# Fitting a helical minibinder to Endonuclease III

The binder covers a patch of bacterial Endonuclease III, a DNA repair enzyme, where short helices meet loops. Lysines and arginines dot this surface, with a phenylalanine and several prolines offering nonpolar footholds among them.

Target sequence: MKETQVQKTKRLEEIISRLAPKYPHPITALRFTNSFELLVATVLAAQATDKRVNIVTPTFFPKYNAPAKLLTLGEEKFRTLVSSLNLYKTKSKNILALSKILVEKHHGKVPNIREDLEFLPGVGRKTASVVLANAFHIPAFPVDTHVFRVTRRLGLTNGKNPLEVEKDITALLPEKNWIDAHHYFVFHGREICTAPKPKCSICPLVDICPYTPKNLIPKN

Starting binder, 68 residues: RDLDERLLRDLEYLRELFRDFRKQGLKEFQEFMDELFMEYYQFYSGNPEFMRLFRRYREFRRELERRQ

This is the structural model for those sequences.
Amino acid sequence: MKETQVQKTKRLEEIISRLAPKYPHPITALRFTNSFELLVATVLAAQATDKRVNIVTPTFFPKYNAPAKLLTLGEEKFRTLVSSLNLYKTKSKNILALSKILVEKHHGKVPNIREDLEFLPGVGRKTASVVLANAFHIPAFPVDTHVFRVTRRLGLTNGKNPLEVEKDITALLPEKNWIDAHHYFVFHGREICTAPKPKCSICPLVDICPYTPKNLIPKN
Amino acid sequence: RDLDERLLRDLEYLRELFRDFRKQGLKEFQEFMDELFMEYYQFYSGNPEFMRLFRRYREFRRELERRQ
Repeated sequence: MKETQVQKTKRLEEIISRLAPKYPHPITALRFTNSFELLVATVLAAQATDKRVNIVTPTFFPKYNAPAKLLTLGEEKFRTLVSSLNLYKTKSKNILALSKILVEKHHGKVPNIREDLEFLPGVGRKTASVVLANAFHIPAFPVDTHVFRVTRRLGLTNGKNPLEVEKDITALLPEKNWIDAHHYFVFHGREICTAPKPKCSICPLVDICPYTPKNLIPKN
Repeated sequence: RDLDERLLRDLEYLRELFRDFRKQGLKEFQEFMDELFMEYYQFYSGNPEFMRLFRRYREFRRELERRQ
């Protein structure tokens, strides 16, 4: 016998009530002052930590915080500025290419339409959702590897791709709560419900989590 | 033995997700799939079965990039 949608909704409410006190300010850690900075920071954050991105972006954001301005750097200089980040060669090429599209097709502005964002090099659905939610305040539920892992382990979804997970989870809570829930799952996945060794022995959700096998490494 | 069972479960998880990705091939999932495989690479790069799957994924990604 499987859990009903009503049962899942109630369990998700309990999950959130347990996570919210641990994360009283569930907002993106990436530093930005406008939508273009957020877009660039989010692309740079792929397979990198927000902390490392936040060290790099102040070295150029004050001068190069718009697509046309960033393009004046050229590829070699920009690549060097971001060279401490994973995948910096691909990221720098993509960021310059997307900046050109923003100038040529969007009047130098970041669009607030999902399809337009996803057309940009280096911008998938998760990155588009981060920008929509955090820069434009349009409700979204970004699904990265942490959200994907945590929500599946918690049995809230059997989704086989980020879109199916997004659909399943957004059906369980009001739009106003989507971006906060996203951040709770990201933080929980980073700190406790890690791959491949989740810290189940200190997990506040262990008693309502169906994931097996639990990792219950004892403490001294 | 517990680590072997966890590895087998993770391999099946990755195989199923890769199968779905190959079927759909959508640009918006490339970012996710790259991050997913790199996450497990950190833990399983010493395992031959994982590395066989990882190489199949990388080969598929190269083929997709050629078609663009």

Two binder helices face the patch. The first runs past the target's Pro196, Arg152, Phe148 and Lys160, while the second reaches Gln47, Thr145, Arg149 and Pro162. All structures here are computed, and the effect of each swap is read from those predictions, not measured. Each variant is compared with the parent, meaning the best design so far.

## The second helix and its neighbors

The first swap is D34L, at a binder aspartate that only grazes the target's Gln47. Computed binding stays about level. Leucine rests more fully against Gln47, but small contacts come and go elsewhere, perhaps cancelling any gain. The starting design remains the parent.

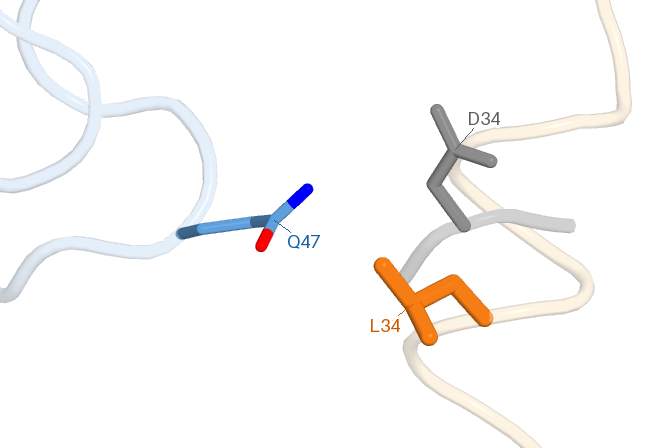
D34L beside Gln47, with the old side chain in gray, the new one in orange and target residues in blue. The close-ups each come from a single predicted structure, whose polar contacts are dashed; the text counts only contacts that most of the models share.

E31H+F32V changes two adjacent residues. Glu31 hydrogen-bonds to the target's Thr127 and the backbone of Gly124, and Phe32 nestles among Asp144, Thr145, Phe148 and Pro162. This variant is a far poorer predicted binder, with no reliable placement on the target. Valine is probably too small to fill the ring's space, though the loss of the glutamate could also matter.

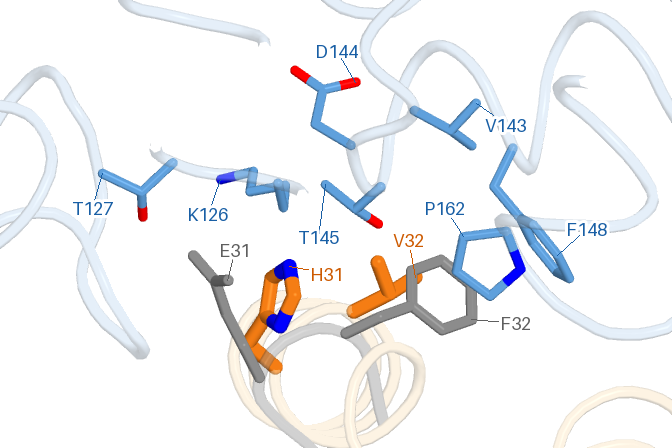
E31H+F32V, with target residues including Thr127, Thr145, Phe148 and Pro162.

In D20K+E39Y, one swap replaces an aspartate lying against the target's Lys160. The other replaces a glutamate that hydrogen-bonds to Thr145 and forms a salt bridge with Arg149. The pair is predicted to weaken binding sharply. The new lysine hardly reaches Lys160, while the tyrosine meets His146, Arg149 and Ala195 and bonds to the Ala195 backbone. Both swaps remove negative charge beside a positive target residue, so either could be responsible.

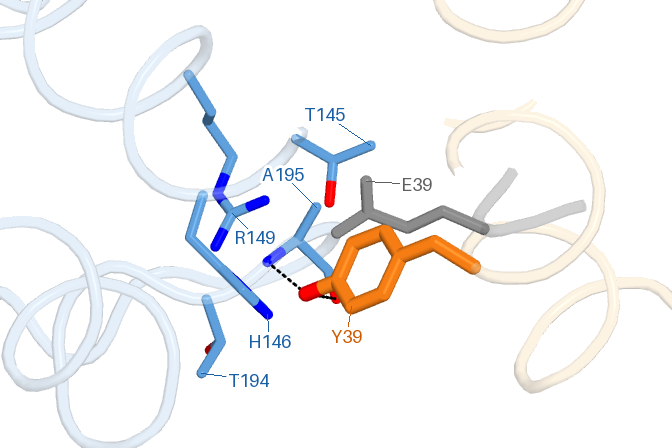
E39Y, with the target's Thr145, His146, Arg149 and Ala195.

## Around Pro196 and the flanking loops

R6I falls early in the first helix, where the binder's arginine leans on the target's Pro196. It is expected to help. Isoleucine keeps that contact and adds Asn215. The benefit may come from the new packing, or from removing a positive charge near a lysine-rich loop. This variant becomes the parent.

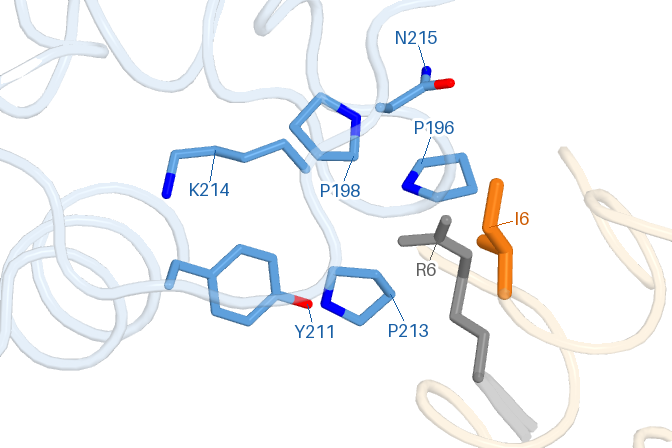
R6I near the target's Pro196, Tyr211, Pro213 and Asn215.

Next comes D10L+E31D. In this parent, Asp10 just brushes the target's Ala195 and Pro196, and Glu31 makes only faint contact with Ala46, Gly122, Gly124 and Thr127. Computed binding drops steeply. Neither new residue keeps hold of the target, the binder shifts, and its Glu39 loses the hydrogen bond to Thr145. Such light original contacts do not readily explain so large an effect.

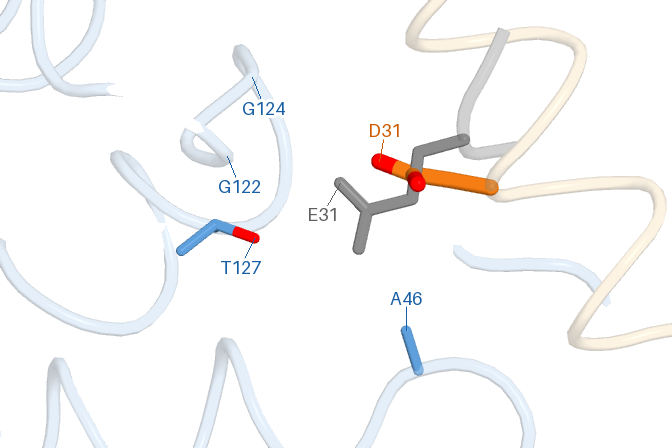
E31D, with the target's Ala46, Gly122, Gly124 and Thr127.

D20N+D34T replaces two aspartates, one against the target's Lys160 and one at the fringe of Gln47. The result is a better predicted binder, and both swaps carry forward. Asn20 stays against Lys160 and adds a hydrogen bond to its backbone, plausibly because an amide can donate a hydrogen bond where a carboxylate cannot. Thr34 settles against Gln47, and the binder's Glu5, Glu16 and Glu35 gain contacts too. Neither swap can take the credit alone.

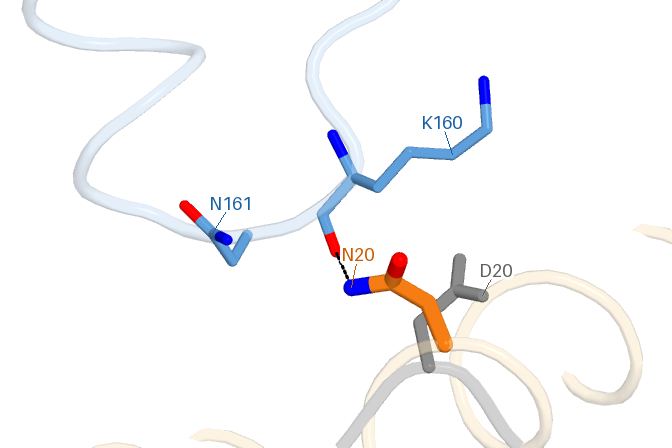
D20N beside the target's Lys160 and Asn161.

D2L sits at the tip of the first helix, where the aspartate has no lasting contact with the target. Predicted affinity is essentially unchanged. Leucine reaches the target's Pro213 and Ile217, but the binder's Glu5 lets go of Pro213, so this may simply trade one contact for another. The parent keeps Asp2.

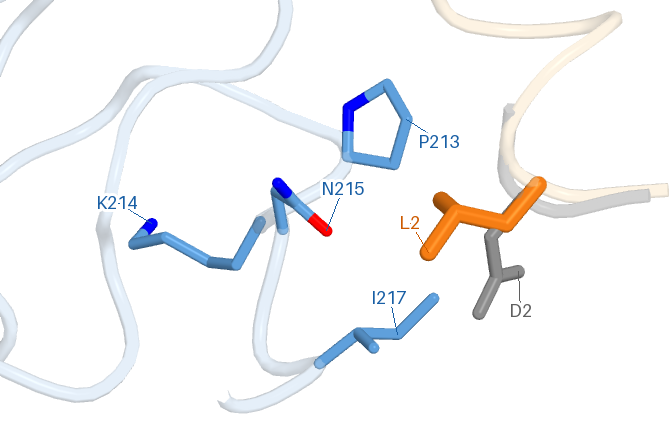
D2L near the target's Pro213 and Ile217.

Y40I+Y44N removes two rings from the second helix. Tyr40 lies over the target's Ala195 and Pro196, and Tyr44 skims Pro196. The combination is expected to hurt badly, and the prediction no longer settles on a trustworthy pose. Aromatic rings stack well on proline, so smaller side chains may leave this loop uncovered or loosen the binder's own fold.

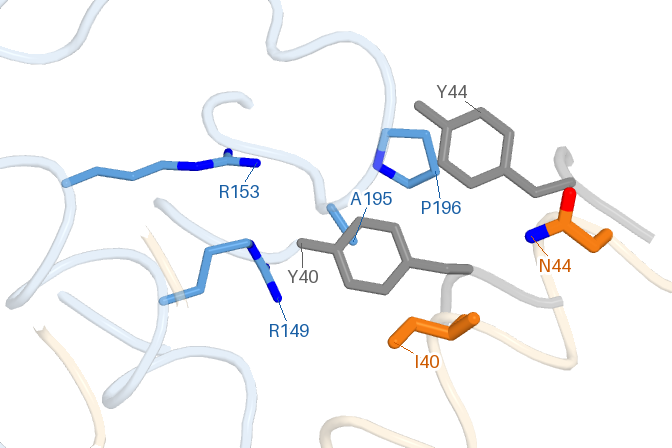
Y40I+Y44N laid onto the parent's pose, with the target's Arg149, Arg153, Ala195 and Pro196.

## The helix bearing Thr145 and Phe148

L36Q alters a binder leucine that touches the target's Thr145 only lightly. It is predicted to reduce affinity greatly. Glutamine actually makes fuller contact with Thr145, yet on the first helix Tyr13 loses Arg152 and Glu16 loses Lys160. One reading is that leucine helps hold the two binder helices in position, a job a polar amide does poorly.

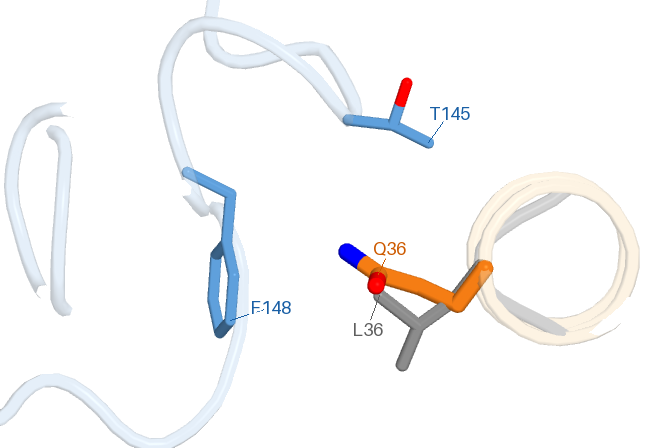
L36Q, with the target's Thr145 and Phe148.

Y13E+F43I replaces a tyrosine lying against the target's Phe148 and Arg152, along with a phenylalanine on Pro196. Computed binding goes down a long way. Ile43 still touches Pro196. Glu13 forms a salt bridge with Arg152 but gives up Phe148, while the binder's Glu16 loses its own bridge to Arg152. The new charge pair may merely displace an existing one at the cost of aromatic packing, although the second swap clouds the verdict.

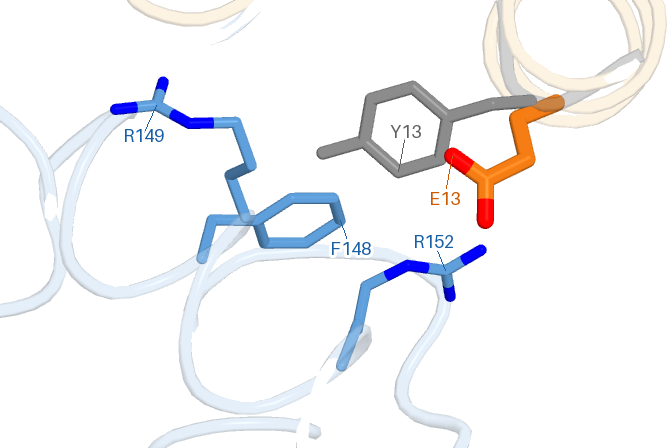
Y13E, with the target's Phe148, Arg149 and Arg152.

Y13F+L17I changes that same tyrosine and the leucine a turn away, which contacts the target's Phe148 and Lys160. Together they are predicted to strengthen binding, and this variant takes over as the parent. Both new residues keep their predecessors' partners, so the contacts do not explain the gain. A subtly better nonpolar fit around Phe148 is possible, and the tyrosine hydroxyl appears unnecessary.

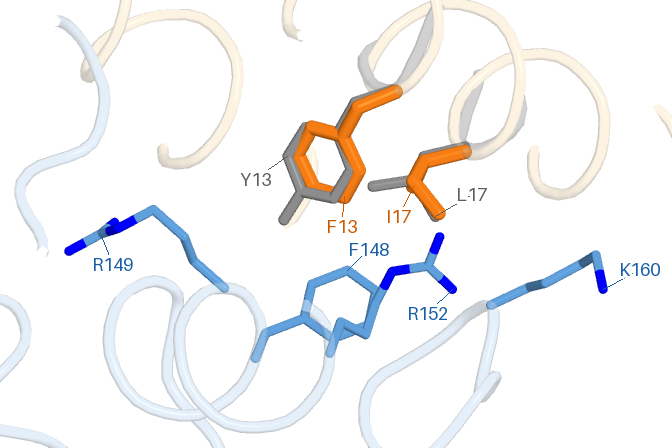
Y13F+L17I, with the target's Phe148, Arg152 and Lys160.

L3D+I17W acts on Leu3, which rests against the target's Lys197, and Ile17, which sits by Phe148 and Lys160. The variant is a much poorer predicted binder, and its position on the target is uncertain. Tryptophan may be too bulky for a site that accommodates leucine or isoleucine, but the aspartate cannot be ruled out as a cause.

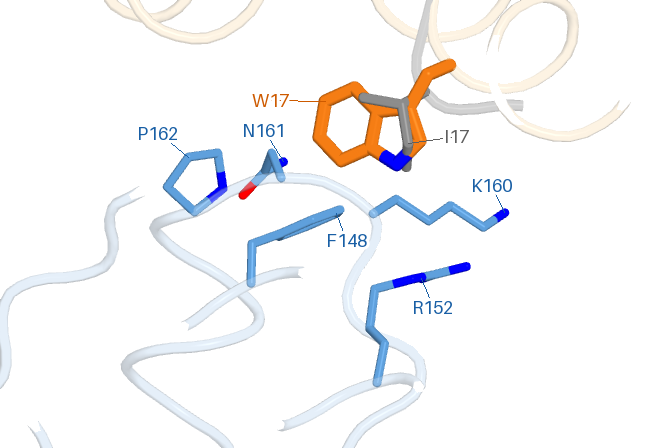
I17W, with target residues including Phe148, Lys160 and Pro162.

## The Lys197 loop and Arg149

L3Q+F43G replaces two residues touching the target's Lys197, with Phe43 also covering Pro196. It is expected neither to help nor to hurt appreciably, and the parent stands. Gln3 only brushes Lys197, Asn215 and Ile217, and Gly43 has just a trace of contact with Pro196. Both original contacts therefore seem dispensable. That points toward position 13 in the earlier Y13E+F43I result, without proving it.

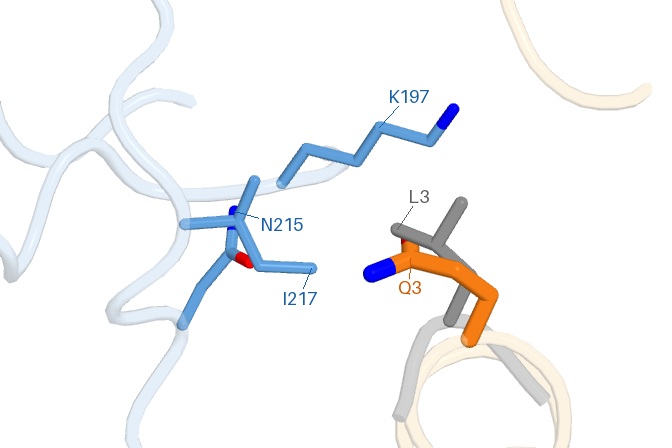
L3Q, with the target's Lys197, Asn215 and Ile217.

I6Q revisits position 6, where the binder's isoleucine lies against the target's Asn215. Computed binding hardly moves, so isoleucine stays. Glutamine hydrogen-bonds to Tyr211 instead. Since a polar residue serves about as well as a nonpolar one, the earlier gain may owe more to removing arginine than to adding a greasy side chain.

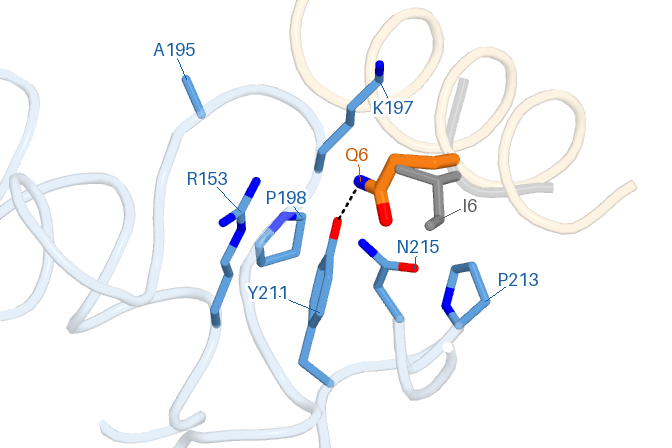
I6Q, with target residues including Tyr211, Pro213 and Asn215.

E39Y now appears on its own. The parent's glutamate touches the target's Ala195, hydrogen-bonds to Thr145 and pairs with Arg149. The swap is predicted to weaken binding severely. Tyrosine again lies against His146, Arg149 and Ala195 and bonds to the Ala195 backbone, but these contacts apparently cannot replace the salt bridge and the bond to Thr145. This swap could thus have accounted for the D20K+E39Y result, leaving the effect of D20K unknown.

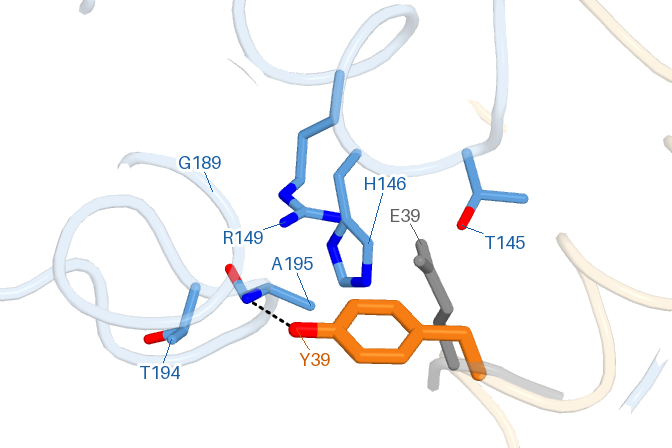
E39Y, with target residues including Thr145, His146, Arg149 and Ala195.

## What this surface asks of a binder

The best design carries R6I+Y13F+L17I+D20N+D34T. It is a far better predicted binder than the starting design, and its interface is modelled with confidence.

Final binder: RDLDEILLRDLEFLREIFRNFRKQGLKEFQEFMTELFMEYYQFYSGNPEFMRLFRRYREFRRELERRQ

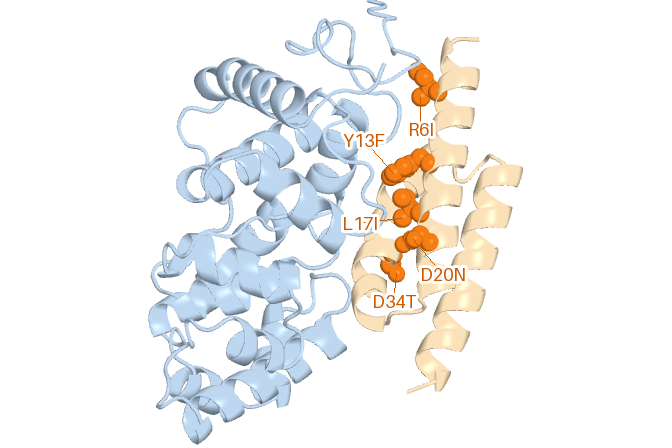
The final complex, with the target in pale blue, the binder in pale orange and the side chains that differ from the start as orange spheres.

The predictions favor a nonpolar cluster around the target's Phe148, with rings at binder positions 13 and 32 and a medium-sized aliphatic residue at 17. Beside it, they favor leucine at 36 and a glutamate at 39 that engages both Thr145 and Arg149. Those two preferences have the clearest support, because each comes from a single swap.

Around this center, the favored design pairs the binder's Asp10 with the target's Arg153, and Glu16 with Arg152 and Lys160. It also has asparagine at 20, threonine at 34, glutamate at 31 and tyrosines at 40 and 44, though these were only tested in pairs. Position 6 does well with an uncharged residue, polar or not, and positions 2, 3 and 43 look forgiving.

The predictions argue against arginine at 6, glutamine at 36 and tyrosine at 39, and more tentatively against shrinking the central rings or putting tryptophan at 17. On this surface, an added contact is not expected to help if it costs the packing around Phe148 or the charge pair with Arg149.